# Mutating a minibinder against a Mycena kinesin light chain

The target was kinesin light chain from Mycena, possibly a single domain of it.

Target sequence: MGNLAFTYSRLGEFKKAQELQIVVLEKRKQFLGDNHSETLTAMGHLANTYRYLGEFKKAQELEIGVLEKQKQFLGDNHPVTLTAMSNLASTYNNLGEFKKAQELQIVVLEKRKQFLGDNHPDTLGAIGNLACTYGDLGEFKKAQELEIVVLEKKDTVLG

Starting minibinder: MDKYAELEEVILEVGAEFGFSEEQVKELVDELIEFYEENKDNKDSVLYVTFDVDGSKVDIVAINPEDNTLDVLFESANSSMYEHVTIEFEDQ

A model of the two together, with the target as the first chain:
Amino acid sequence: MGNLAFTYSRLGEFKKAQELQIVVLEKRKQFLGDNHSETLTAMGHLANTYRYLGEFKKAQELEIGVLEKQKQFLGDNHPVTLTAMSNLASTYNNLGEFKKAQELQIVVLEKRKQFLGDNHPDTLGAIGNLACTYGDLGEFKKAQELEIVVLEKKDTVLG
Amino acid sequence: MDKYAELEEVILEVGAEFGFSEEQVKELVDELIEFYEENKDNKDSVLYVTFDVDGSKVDIVAINPEDNTLDVLFESANSSMYEHVTIEFEDQ
Repeated sequence: MGNLAFTYSRLGEFKKAQELQIVVLEKRKQFLGDNHSETLTAMGHLANTYRYLGEFKKAQELEIGVLEKQKQFLGDNHPVTLTAMSNLASTYNNLGEFKKAQELQIVVLEKRKQFLGDNHPDTLGAIGNLACTYGDLGEFKKAQELEIVVLEKKDTVLG
Repeated sequence: MDKYAELEEVILEVGAEFGFSEEQVKELVDELIEFYEENKDNKDSVLYVTFDVDGSKVDIVAINPEDNTLDVLFESANSSMYEHVTIEFEDQ
């Protein structure tokens, strides 16, 4: 397999990906409108590329805008809205704003438990993300408790 | 033929990741070759095409930003999946 896709994740290639992602975003705005779900997805892709480039403030600005519109159009509990919350939490972590990340991550975890169940990969991912943020906040006992839960559930699901 | 062998190989591999059929890959390769040949001296040109893959859209954007190069982005309309590749051609 060892294809070219693995060799194109260099920093310079992320800058070129950004240029092309702007074209996609402009075309979707033109043909579908600023608030269309596919346009918001393109904004999310661009925010992710900004994160890889270390431009966390630019990522944050896009992600706040995306989240606000997705809440408005899809509601707080929609899987797409929860993913947008998770992405913004990741950007807050990169900015060192761990308390803001925690607030979003608690909501994401609670909703994913409710709608997907405790053993769903997305729920386990949310637990892991929150555990990491608790560690960054110095709440090591809480982080450890969540890490044990993830390990136990992964063993059950895979076993 | 040899000039486009790398393009064909890369597009086949990346297209398979996005679920493209072999016919969709061939169509995309033909579009990219035509774009490159018609616009290799015009760095402001942009190719934008959309494929319907199992009810989902995948947008393809290509530019020729430097001599004898082609940058291609695959971007899913409905997921977080995207891939960017750069292909270099020998000067003709």

Everything said here about structures and binding comes from computational prediction rather than measurement.

## Round 1: Val10→Tyr/Asp71→Met/Glu75→Thr/Ser79→Gln

With these four mutations, predicted affinity was lower than for the starting design, which remained the template. The binder's Asp71 and Glu75 had formed salt bridges with target Lys16 and Arg28, respectively, while Glu75 and Ser79 had hydrogen-bonded to target His45. Binder Val10 had no consistent contact. The variant could not be placed reliably, so the loss of two carboxylates was only a plausible cause.

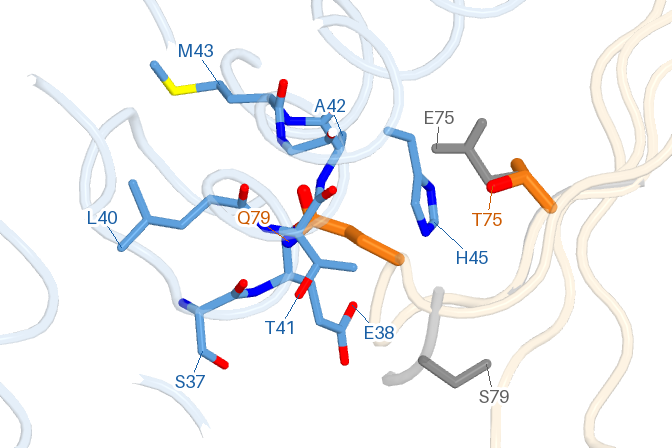
Glu75→Thr/Ser79→Gln overlaid on the template's pose near target Glu38, Thr41 and His45, with old side chains gray, new ones orange and target residues blue. Dashes in these pictures mark polar contacts in a single prediction; only those that persist from model to model count as bonds in the text.

## Round 2: His84→Phe

His84→Phe increased predicted affinity and became part of the template. On the binder's fourth strand, histidine had only grazed target Glu13, Lys16, Ala17 and Leu20, whereas phenylalanine packed against them. The larger, nonpolar ring probably suited this helical surface, where alanine and leucine lay beside the aliphatic stems of charged residues.

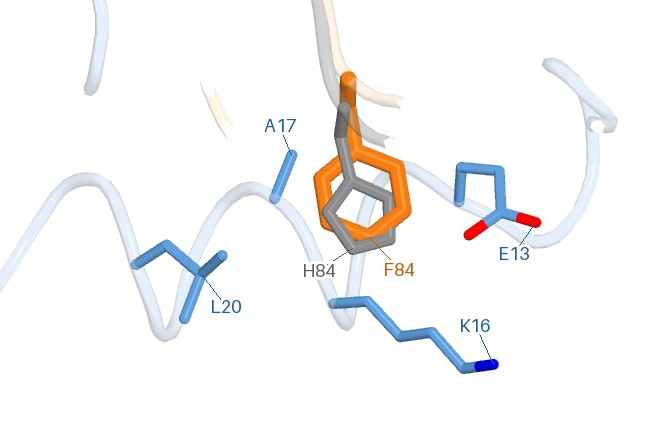
His84→Phe beside target Glu13, Lys16, Ala17 and Leu20.

## Round 3: Glu6→Arg/Glu9→Asp/Ser80→Arg

The calculation strongly disfavored this trio, and it was dropped. In the binder's first helix, Glu6 had rested on target Phe6 and Glu9 had brushed target Asn3; the binder's loop residue Ser80 had lightly touched target His45. No dependable binding mode emerged, and those modest contacts did not explain so large a decline.

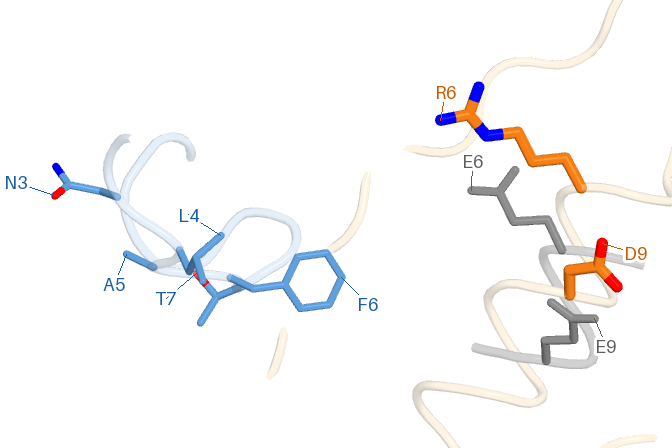
Glu6→Arg/Glu9→Asp near target Asn3, Phe6 and Thr7.

## Round 4: Val10→Ile/Glu75→Ser/Ala77→Ile

This variant was expected to be a much weaker binder than the template. Binder Glu75 had paired with target Arg28 and packed against target Val24 and His45, while binder Ala77 had sat against target Glu38 and made a backbone hydrogen bond to target Thr41. The new complex was too uncertain to inspect. Lost charge at 75 or added bulk at 77 could have been responsible, though an indirect effect of Val10→Ile was also possible.

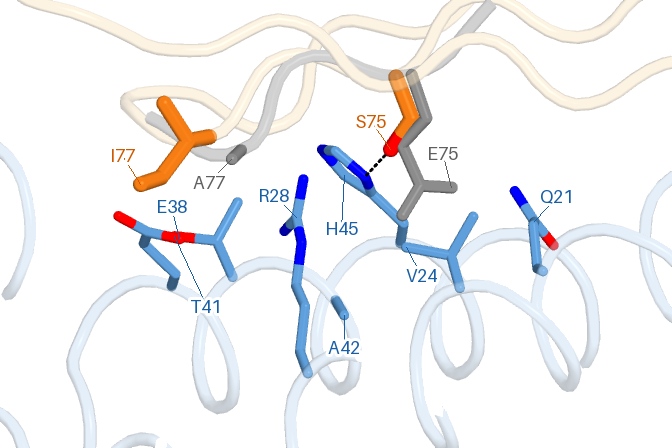
Glu75→Ser/Ala77→Ile with target Val24, Arg28, Glu38, Thr41 and His45.

## Round 5: Tyr48→Phe/Ala77→Pro/Phe84→Glu

Predicted affinity decreased sharply when these mutations were combined, so the template stood. Binder Tyr48 had lain against target Val24 and Lys27, but the variant had no trustworthy placement for comparison. Glutamate at 84 would put a charge where a ring had covered target Ala17 and Leu20, and proline at 77 might distort the loop beside target Glu38. None of these effects was isolated.

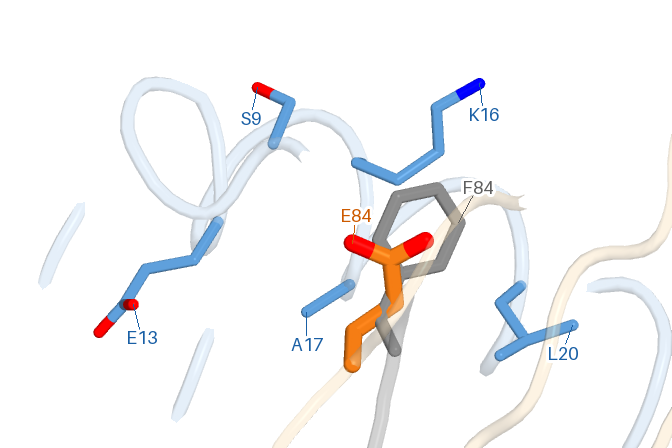
Phe84→Glu beside target Glu13, Lys16, Ala17 and Leu20.

## Round 6: Val72→Ile/Val85→Pro/Ile87→Met

The modelled interface deteriorated badly with this set, which was discarded. Binder Val85 had packed against target Tyr8, while Val72 and Ile87 had only skimmed target Leu20 and Thr7, respectively. The variant's position was unresolved. Proline lacks the backbone NH used in strand pairing, so damage to the fourth strand, right beside binder Phe84, was one reasonable guess.

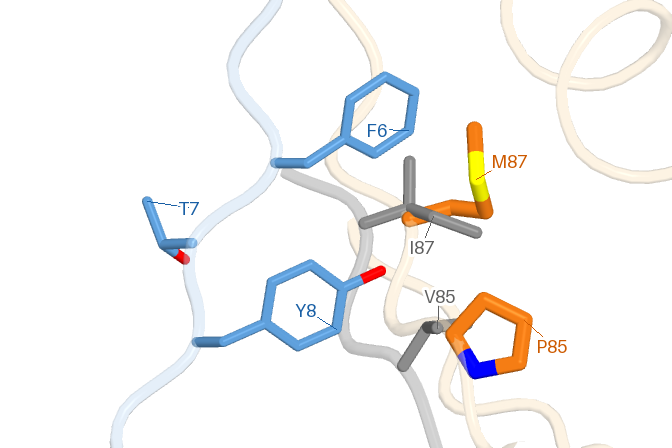
Val85→Pro/Ile87→Met near target Phe6, Thr7 and Tyr8.

## Round 7: Met1→Ser/Ile63→Ser/Tyr82→Ser

The three serines were favored by the calculation and carried forward in the template. Binder position 1 made no lasting contact either way. Ile63 had packed against target Leu20 and Tyr82 against target His45, and their replacements kept only glancing contacts. Binder Glu75 also lost its packing against target Val24. With less packing than before, the contacts did not account for the gain.

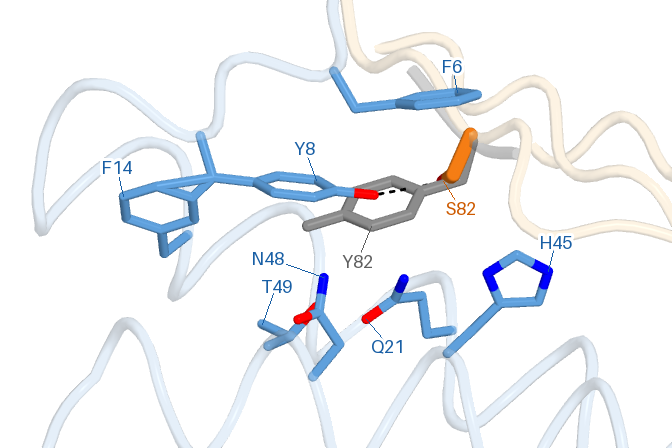
Tyr82→Ser among target Gln21, His45, Asn48 and Thr49.

## Round 8: Glu13→Asp/Glu17→Asp/Tyr48→Phe/Glu75→Asp

Predicted affinity was higher with these four mutations, and all entered the template. Binder positions 13 and 17 had no regular target contact before or after. Phe48 kept the tyrosine's packing against target Val24 and Lys27 and added Val23.

On the binder's third strand, Glu75 had by then been hydrogen-bonding to target Gln21 and resting on target His45. The shorter Asp75 made a salt bridge and a backbone hydrogen bond to target Arg28, packed against target Val24 and His45, and hydrogen-bonded to that histidine. Binder Ser82 gained a hydrogen bond to target Gln21 and packing against His45, although binder Val46, Lys57 and Asp59 lost some packing. A better-placed carboxylate may have helped, but the mutations were not separated here.

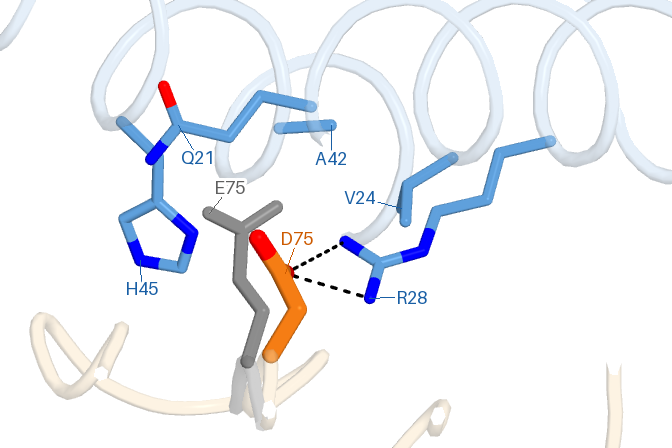
Glu75→Asp with target Gln21, Val24, Arg28 and His45.

## Round 9: Ser76→Ile

Ser76→Ile lowered predicted affinity greatly and was not kept. Both side chains made only marginal contact with target Arg28, Thr41 and His45. However, binder Lys57 lost its salt bridge to target Glu38, and binder Asp75 lost its backbone hydrogen bond to target Arg28 and its packing against His45. The branched side chain may have shifted how the neighboring residues met the target.

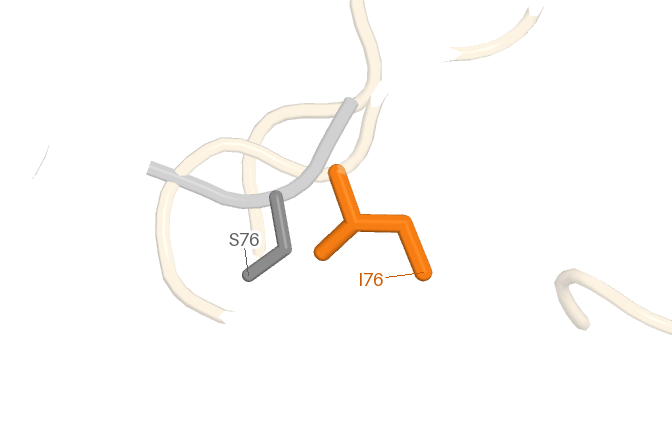
Ser76→Ile, with no target residue close enough to be drawn.

## Round 10: Asp71→Tyr/Ala77→Leu/Ser80→Lys

This combination was heavily disfavored by the calculation relative to the template. Binder Asp71 had been only loosely touching target Lys16 and Leu20, as had Ser80 with target His45, whereas Ala77 had packed against target Glu38. All three side chains grew, so crowding was conceivable, but there was no reliable complex to confirm it.

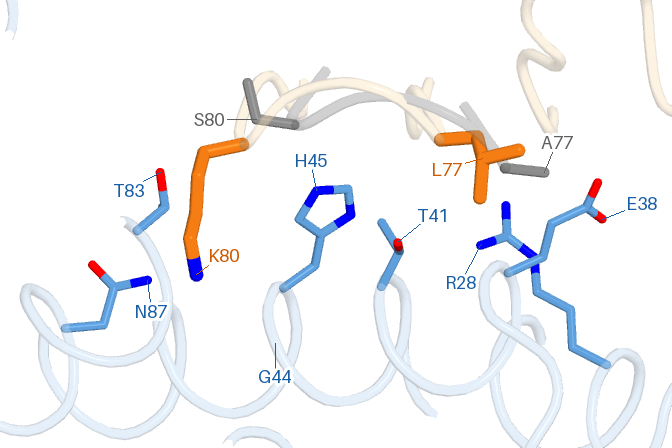
Ala77→Leu/Ser80→Lys near target Glu38, Thr41 and His45.

## Round 11: Ala77→Glu

With Ala77→Glu alone, the design was expected to be a far weaker binder, and alanine stayed. Its methyl group had fitted beside target Glu38, where a glutamate would add both bulk and a like charge. The variant could not be positioned with confidence. Isoleucine, proline and leucine had also appeared here in disfavored variants, consistent with a need for a small residue.

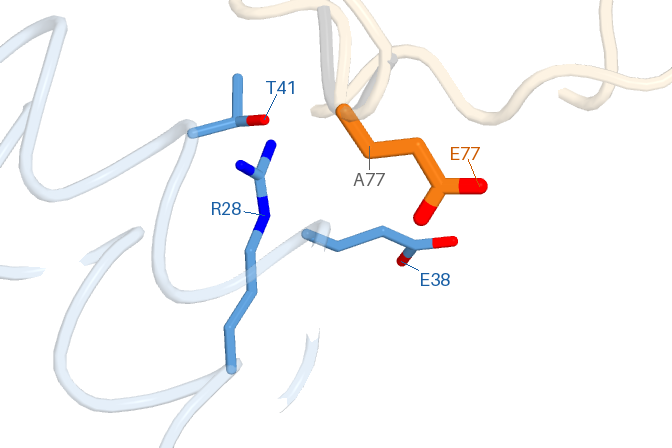
Ala77→Glu overlaid on the template's pose beside target Arg28, Glu38 and Thr41.

## Round 12: Ser63→Asn

Ser63→Asn left predicted affinity essentially unchanged, and the template kept serine. Both residues merely brushed target Leu20, suggesting that this second-strand position accepted either small polar side chain.

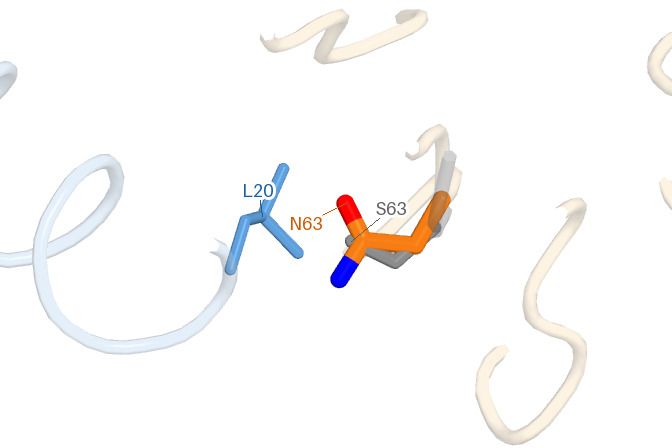
Ser63→Asn next to target Leu20.

## Round 13: Asp75→Thr

The modelled interface deteriorated with Asp75→Thr, so aspartate was retained. Threonine still packed against target Val24 and hydrogen-bonded to target His45, but lost the packing against His45 and the bonds to target Arg28. Binder Lys57 now lay close to that like-charged arginine, and binder Phe48 and Ser82 also lost contacts. This single change supported the inference that an acid at 75 helped balance the arginine's charge.

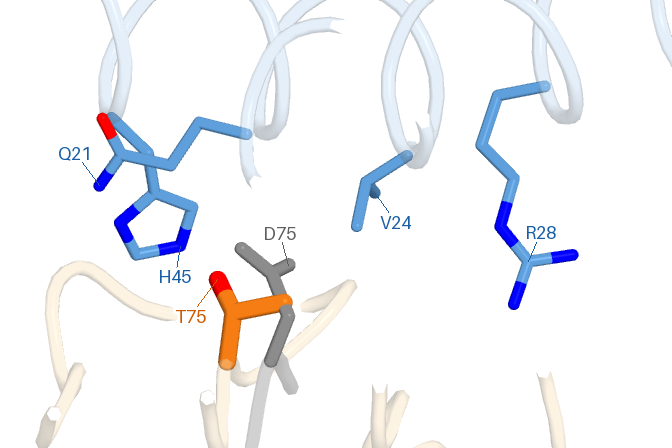
Asp75→Thr with target Gln21, Val24, Arg28 and His45.

## Round 14: Leu73→His

Predicted affinity was much lower for Leu73→His than for the template. Histidine packed against target Leu20 and Gln21, as leucine had. Binder Ser80 gained a backbone hydrogen bond to target His45, but Phe48 lost its packing against target Val23 and Ser82 its hydrogen bond to target Gln21. A flat, polar ring was probably a poorer partner for the target's leucine, even with the same neighbors.

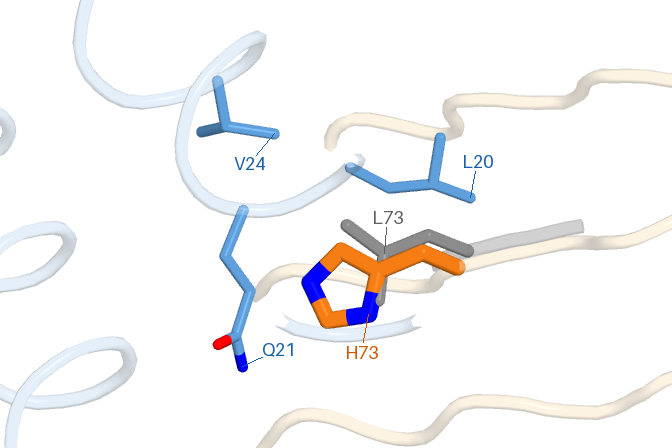
Leu73→His against target Leu20, Gln21 and Val24.

## Round 15: Ser80→Gly

The calculation disfavored Ser80→Gly, leaving the template as it was. Serine had scarcely touched target His45, while glycine made a backbone hydrogen bond to it. Meanwhile, binder Asp75 stopped packing against that histidine. This loss, or a more flexible loop, may have outweighed the new bond.

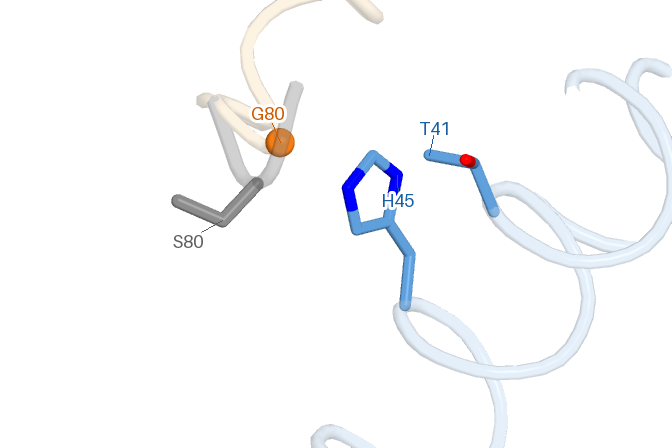
Ser80→Gly near target Thr41 and His45.

## Round 16: Val72→Lys

Val72→Lys caused a steep decrease in predicted affinity and was set aside. Valine had only grazed target Leu20, and the variant had no credible placement, so direct contacts offered little explanation. A charge here might have disturbed the binder's own packing around its third strand.

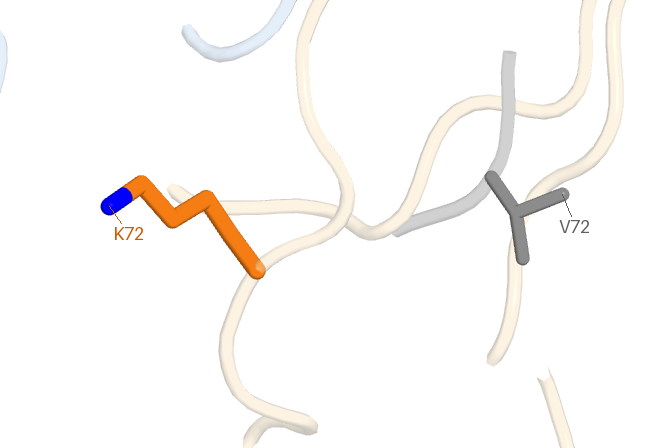
Val72→Lys overlaid on the template's pose, with no target residue near enough to be drawn.

## Round 17: Asp59→Arg/Val61→Ala/Asp75→Glu/Phe84→Met

Together these mutations were expected to give a much weaker binder, and none was adopted. Binder Asp59 and Asp75 had both paired with target Arg28; arginine at 59 would probably repel it, and glutamate at 75 would move the remaining carboxylate. Val61→Ala and Phe84→Met would also reduce the nonpolar cover over target Leu20. The variant's binding mode was uncertain, and the contributions could not be separated.

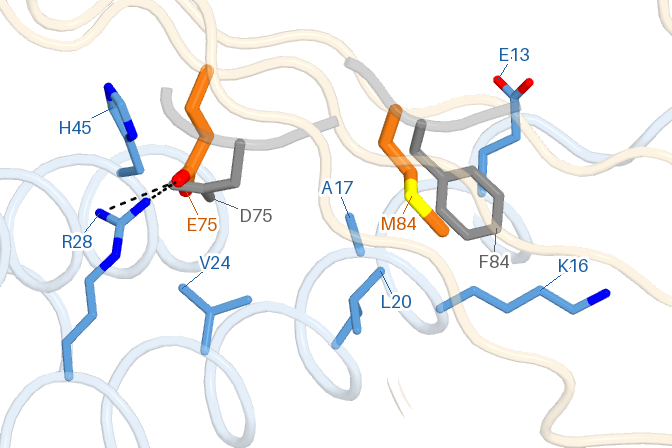
Asp75→Glu/Phe84→Met with target Lys16, Leu20, Val24, Arg28 and His45.

## The final design

The best design was the template from round 8, with a confidently modelled interface and far higher predicted affinity than the start. It carried Met1→Ser/Glu13→Asp/Glu17→Asp/Tyr48→Phe/Ile63→Ser/Glu75→Asp/Tyr82→Ser/His84→Phe.

Final sequence: SDKYAELEEVILDVGADFGFSEEQVKELVDELIEFYEENKDNKDSVLFVTFDVDGSKVDIVASNPEDNTLDVLFDSANSSMSEFVTIEFEDQ

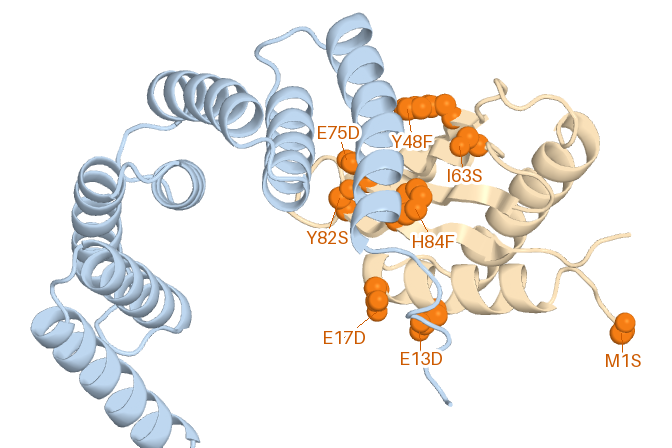
The whole final complex, with the target pale blue, the binder pale orange and side chains that differ from the start as orange spheres.

## What this target wants from a binder

The predictions favored a nonpolar sheet face laid along the target helix from Lys16 to Lys27. Binder Phe84, Leu73 and Val61 gathered around target Leu20, and binder Phe48 covered target Val23, Val24 and Lys27. Single mutations supported phenylalanine at 84 and leucine at 73, each over histidine.

Beside that patch, the favored design matched the target's charges. Binder Asp59 and Asp75 paired with target Arg28, binder Lys57 with target Glu38, and binder Glu66 with target Lys16; of these, only Asp75 was tested alone. Binder Asp75 and Ser79 also hydrogen-bonded to target His45, and binder Ser82 to target Gln21.

The calculations preferred to keep the binder's Ser76, Ala77 and Ser80, and tolerated serine or asparagine at 63. They argued against lysine at 72, a polar ring at 73, loss of the acid at 75, a branched side chain at 76, glycine at 80, and an acid at 77 facing target Glu38.